A nanobody against a GNAT family N-acetyltransferase from Bacillaceae

This site on a Bacillaceae GNAT family N-acetyltransferase posed a problem of mixed chemistry. Acidic, basic and nonpolar side chains lay together across helix, strand and loop, so a binder had to cover the greasy parts without stranding a charge or meeting it with a like one. All structures and binding effects described here were computed, not measured, and may be mistaken.

Target sequence: MELTIRYQVINRFPTSDEYVRLCSSVGWNNMNFSVAEKAIRQSIYATVVSYGDEIIGMARIVGDGAMYFYIQDFVVHPLHQGKGVGKMLMNQLLSYLKEHAPTQAFIGLFATEAGSHLYKQFGFKPPGDMNGMFRLTPIES

Starting nanobody: QVQLVESGGGLVQAGGSLRLSCAASGSTVSKTYTGWYRQAPGKQRELVAAIWKSGKAEYADSVKGRFTLSRDNAKNTVYLQMNSLKPEDTAVYYCNVVDGRSYWGQGTQVTVSS

This is the structural model for those sequences.
């Protein structure tokens, strides 16, 4: 007899080790992991997905808790992708925002091409006449 | 300070076998996550197999049934046994250990001729 191991959404922050492992698994190896513990602690909300004893997915929200909510570090371990985990994470994030975000709060993210289809299913739209822009520290003259 | 050394790559004909080794120092492989990745020319690095802290091994669909992970705790080494090799398995293979930080080896070339 074979038992099916189930994915479970867990309402908690990832540990620093889980965070580093998941980011590394999707090729985010150049992030400044020396501040990961502080970054995780500063999240408004975070959630993880387990498969048996292992944490194989995560996502978090950063922002001011009022006007601006940014979805960050939305990661599913590559060996568990394509199995509905991304939808589970997104449902959990939006459930949190539905309960806690004031009306007309901005919810933002930078989407990879691979993730864009999922985010559109949940009502995220590319900017109309605006662009996303970024830069990295340190700030040099 | 963690150091990882991959070895065991080489040239092999299709249908053949190779065993890759990831020898670790400064980290204990029986207590850490290890991932094996590969990168073919012009392609992004992809995860092909992982062994979790618990000792559970998982594989990408493209290698499942052909590749097997194991540990040798006495040698502090993780092995990737690669059987029934195909030309599309040609790549540089890297091991990754996450132990507080993410550590990578320098890679070992695997070339599978048709």

Numbering ran sequentially along each chain, not by an antibody scheme. At the start, the nanobody's Y33 and W52 both lay against target R21 and H77, its V98 covered target V20 and R21, and its framework residues L47 and W104 met target loops. Each mutant was made from, and compared with, the best design so far, called the incumbent.

The first mutant, S54A in CDR2 with V98E in CDR3, scored far below the starting design. The serine had hydrogen-bonded to target E54, and the valine had supplied nonpolar contact. A lost bond or a buried carboxylate could have been responsible, but the mutant could not be placed reliably on the target.

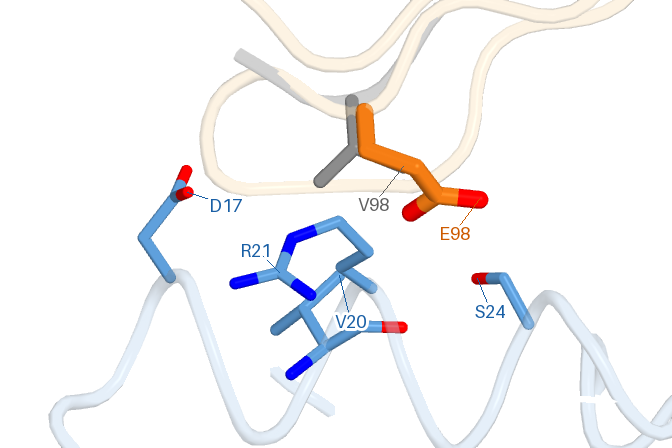
V98E, overlaid on the earlier pose near target D17, V20, R21 and S24, with the old side chain gray, the new one orange and target residues blue. Throughout, dashed lines are the polar contacts of just the one model drawn; the text follows the consensus of the predictions, so the two can differ.

Y33S, in CDR1, gave a poorer predicted binder. The tyrosine had rested against target R21 and H77 and hydrogen-bonded to the histidine. The new binding geometry was uncertain, but serine was probably too short to do either job.

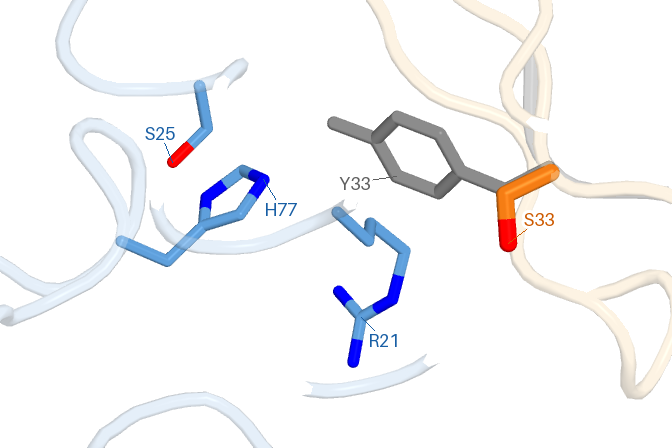
Y33S beside target R21, S25 and H77.

K56R, in CDR2, came out ahead in the prediction and became the incumbent. Lysine and arginine alike only grazed target I5 and Y51. The broader guanidinium group may have suited the aromatic neighbor, though the contacts showed no clear cause.

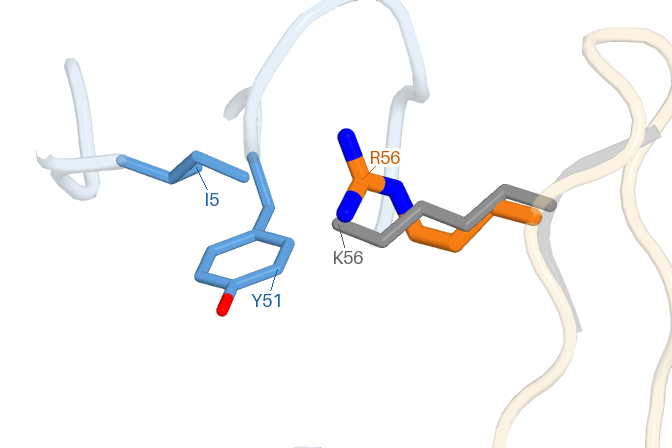
K56R beside target I5 and Y51.

On this background, Y33Q was predicted to destabilize the complex greatly. No dependable arrangement emerged. Glutamine, like serine, can form hydrogen bonds, which suggested that target R21 and H77 also needed the flat surface of the tyrosine ring.

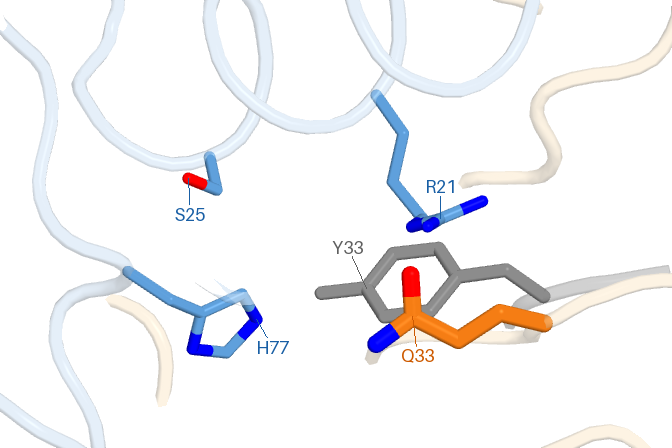
Y33Q with target R21, S25 and H77.

The pair R56K and G100K fell far behind in the prediction. The backbone hydrogen bond from the CDR3 glycine to target D17 gave way to glancing contact with D17 and V20, although binder S102 gained a bond to target N29. Since R56K merely undid the earlier, smaller gain, lysine at 100 probably added a cost of its own.

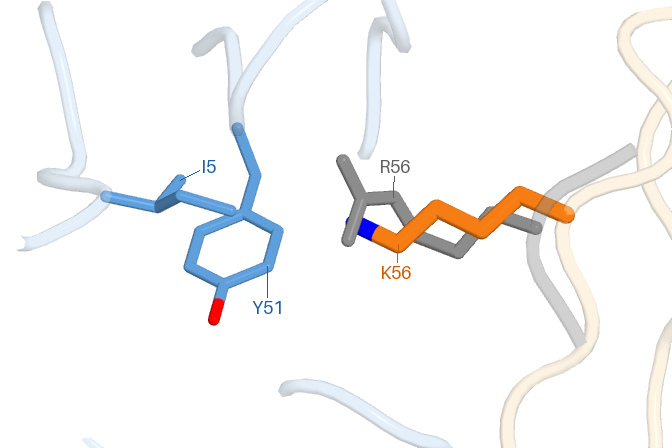
R56K near target I5 and Y51.

Combining Y59W with S102D produced a much poorer predicted binder. Binder Y59 in CDR2 had only brushed target L79, whereas S102 in CDR3 had hydrogen-bonded to target S24. The mutant's placement was unresolved, and the effects of added bulk and added charge could not be separated.

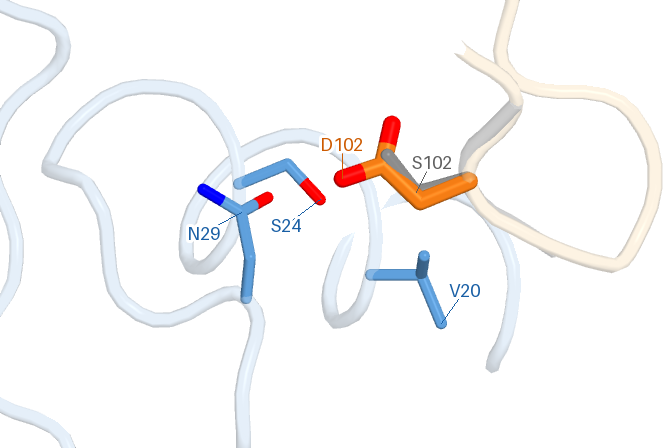
S102D, overlaid on the earlier pose, with target V20, S24 and N29.

W52T, in CDR2, scored far below the incumbent. The indole had spanned target R21, E54, I56 and H77, but threonine reached only E54. Binder Y33 also lost its bond to target H77, and binder E58 its packing against target H80. New contacts, from binder Y33 to target D17 and a salt bridge from binder R56 to target D53, evidently did not replace the large ring.

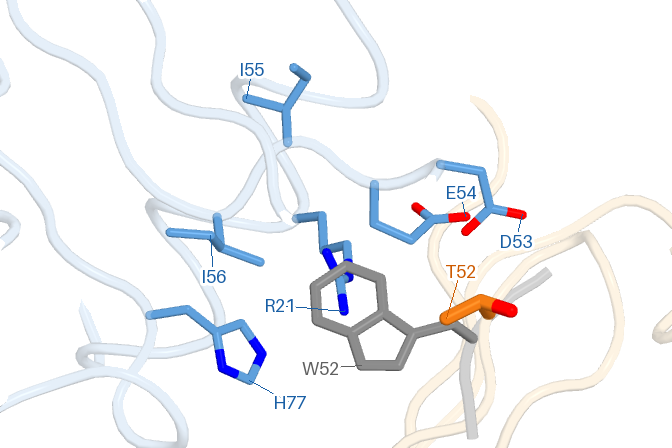
W52T among target R21, D53, E54, I56 and H77.

The substitution S102K was predicted to destabilize the complex severely. The serine's hydroxyl had bonded to target S24, and a long cation may not have fitted there, although the model settled on no trustworthy structure. Together with the aspartate mutant, this hinted at a preference for a small, neutral residue.

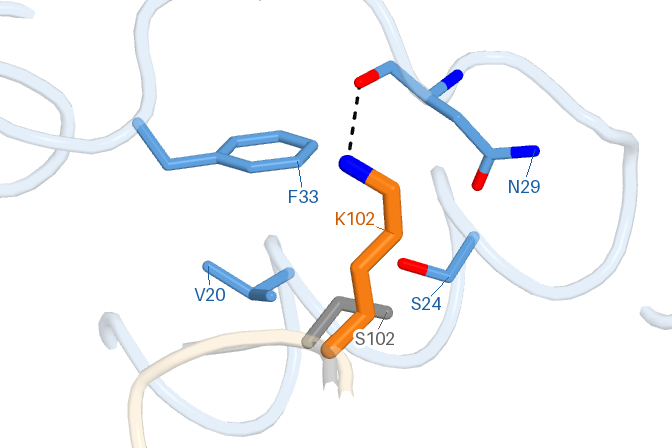
S102K near target V20, S24, N29 and F33.

With D99P in CDR3, the nanobody came out behind in the prediction. The aspartate had made marginal contact with target D17, and proline made no consistent contact. Neighboring G100 lost its backbone bond to target D17, and binder E58 its packing against target H80. Proline's restricted backbone may have reshaped the loop.

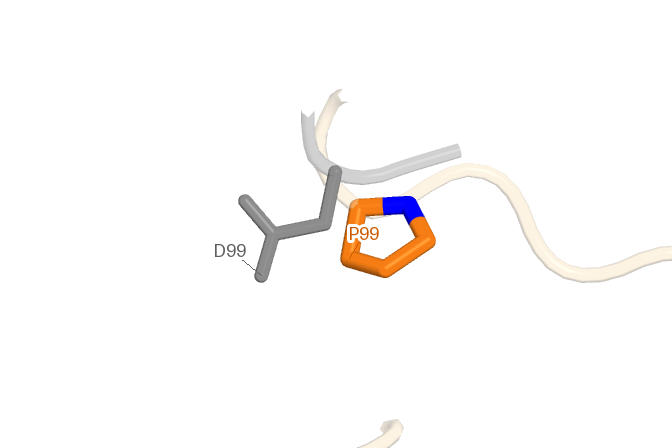
D99P, with no target residue near enough to be drawn.

A50P, at the start of CDR2, made a far poorer predicted binder. Alanine had lightly touched target H77 and L79, and proline sat more firmly against L79, so the contacts did not explain the loss. Lacking an amide hydrogen, proline may have disturbed the nanobody's own strand.

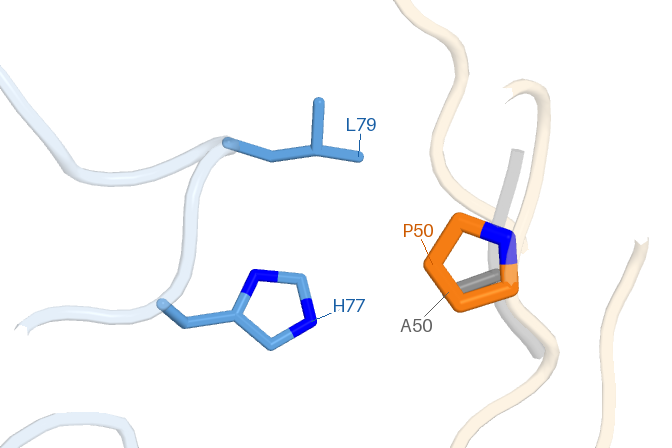
A50P beside target H77 and L79.

The S54D mutant scored far below the incumbent. A hydroxyl that had hydrogen-bonded to target E54 became a carboxylate close to that same acid. Trading a bond for charge repulsion was the likely cause.

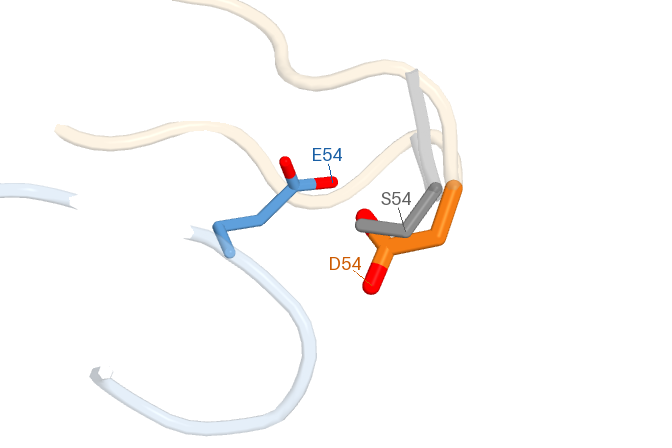
S54D beside target E54.

W52T together with V98Y came out far behind in the prediction. The mutant, whose position on the target remained doubtful, lacked both the broad indole and the compact valine that had covered target V20 and R21. W52T had been very costly alone, so little could be concluded about the tyrosine.

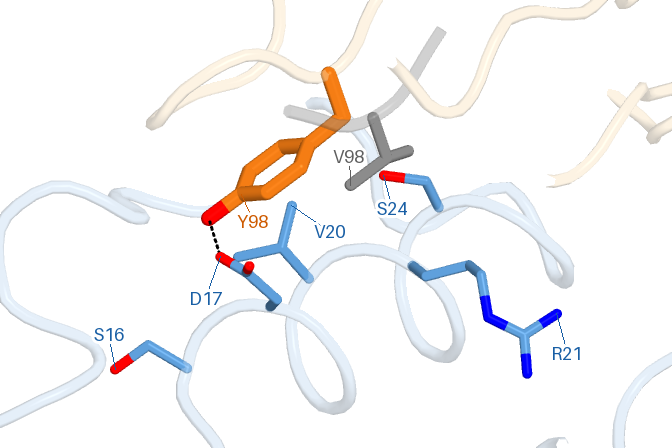
V98Y near target D17, V20, R21 and S24.

R101N, in CDR3, was predicted to stabilize the complex and was carried forward with K56R. Arginine had skimmed target V20, while asparagine skimmed both V20 and F33. Such faint contacts explained little, though a shorter, neutral side chain may have been easier to accommodate beside these nonpolar residues.

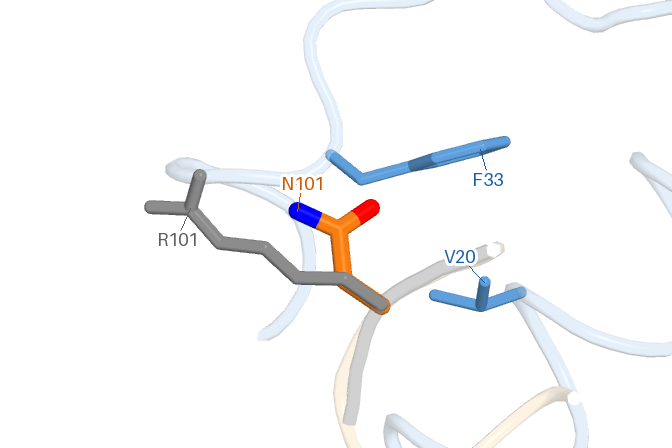
R101N beside target V20 and F33.

The mutant carrying K53N and V98Y was a much poorer predicted binder, and its orientation could not be established. Binder K53 in CDR2, salt-bridged to target D17 at the start, lay near the like charge of target R21 in the incumbent. Tyrosine at 98 may have crowded the helix bearing target V20 and R21, but it was never tested alone.

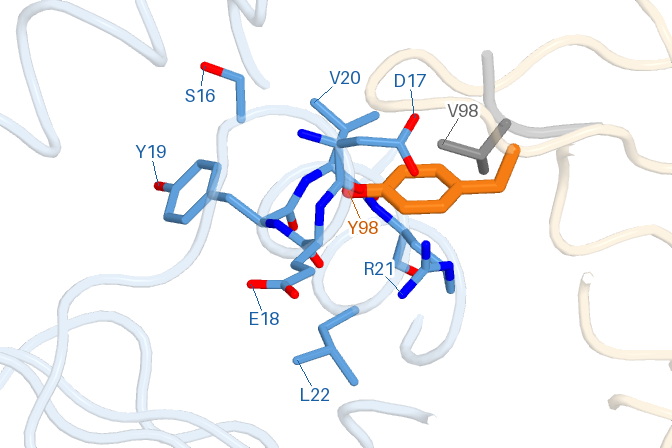
V98Y, overlaid on the earlier pose, with target residues S16 through L22.

R56T with N101R scored far below the incumbent. In that incumbent, binder R56 lay against target Y51 and hydrogen-bonded to its backbone, whereas threonine held no lasting contact. Arginine at 101 also gave up the light touch on target F33. Both losses plausibly contributed.

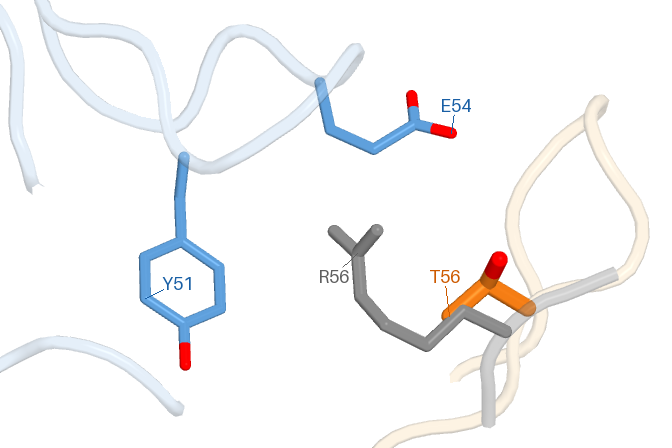
R56T near target Y51 and E54.

A50V and K53P together yielded a better predicted binder, which became the incumbent. Valine, like alanine, only grazed target H77 and L79. Proline nestled against target R21, replacing a like-charge encounter with packing. Binder N101 settled onto target F33, although binder W52 lost its packing with target R21, and binder R56 its bond to target Y51. Relief of repulsion was a reasonable explanation, but neither substitution was isolated.

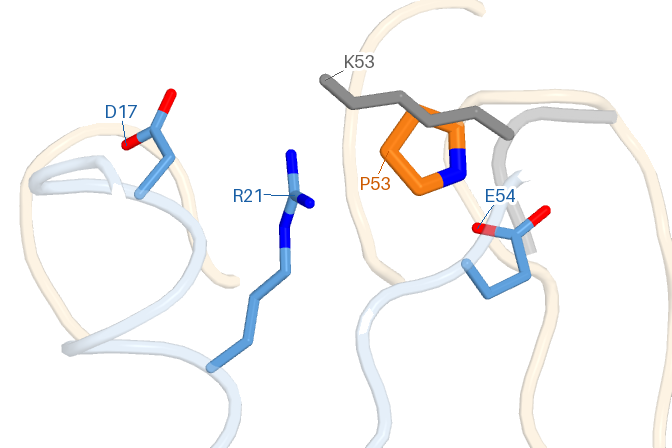
K53P among target D17, R21 and E54.

R56K combined with N101R came out behind in the prediction. Lysine kept the same faint contacts with target I5, Y51 and E54, while arginine at 101 left target F33 and merely brushed V20 and S34. The result agreed with the earlier single substitutions at both positions.

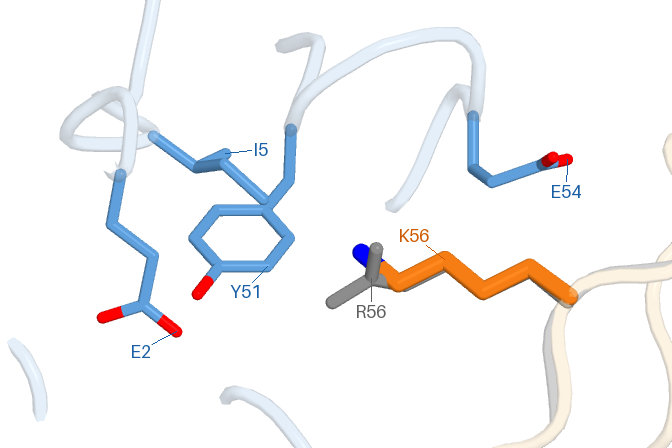
R56K near target E2, I5, Y51 and E54.

The best design overall carried A50V, K53P, K56R and R101N. It was a far better predicted binder than the starting nanobody, and its interface was modelled with confidence.

Final sequence: QVQLVESGGGLVQAGGSLRLSCAASGSTVSKTYTGWYRQAPGKQRELVAVIWPSGRAEYADSVKGRFTLSRDNAKNTVYLQMNSLKPEDTAVYYCNVVDGNSYWGQGTQVTVSS

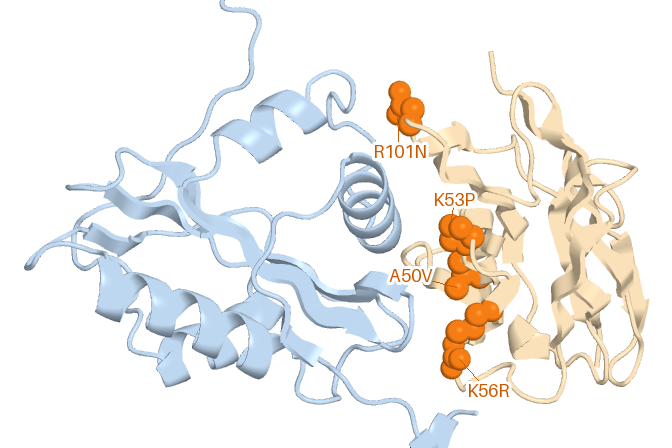
The final complex, with the target pale blue, the binder pale orange and side chains that differ from the start as orange spheres.

The predictions favored a binder built around large aromatic side chains, with Y33 against target R21 and H77, and W52 across target E54, I56 and H77. Around them they favored small residues: serines at 54 and 102 bonding to target E54 and S24 and, on evidence from paired substitutions, G100 bonding to target D17 and V98 covering target V20 and R21. Binder Y37, L47, E58 and W104 also made contacts but were never varied. At the rim, the preferred choices were arginine at 56, asparagine at 101, and valine at 50 together with proline at 53. The changes to avoid, by these predictions, were shrinking either central aromatic residue, facing target E54 with an acid, putting a charge at binder position 102, and placing proline at binder position 50 or 99.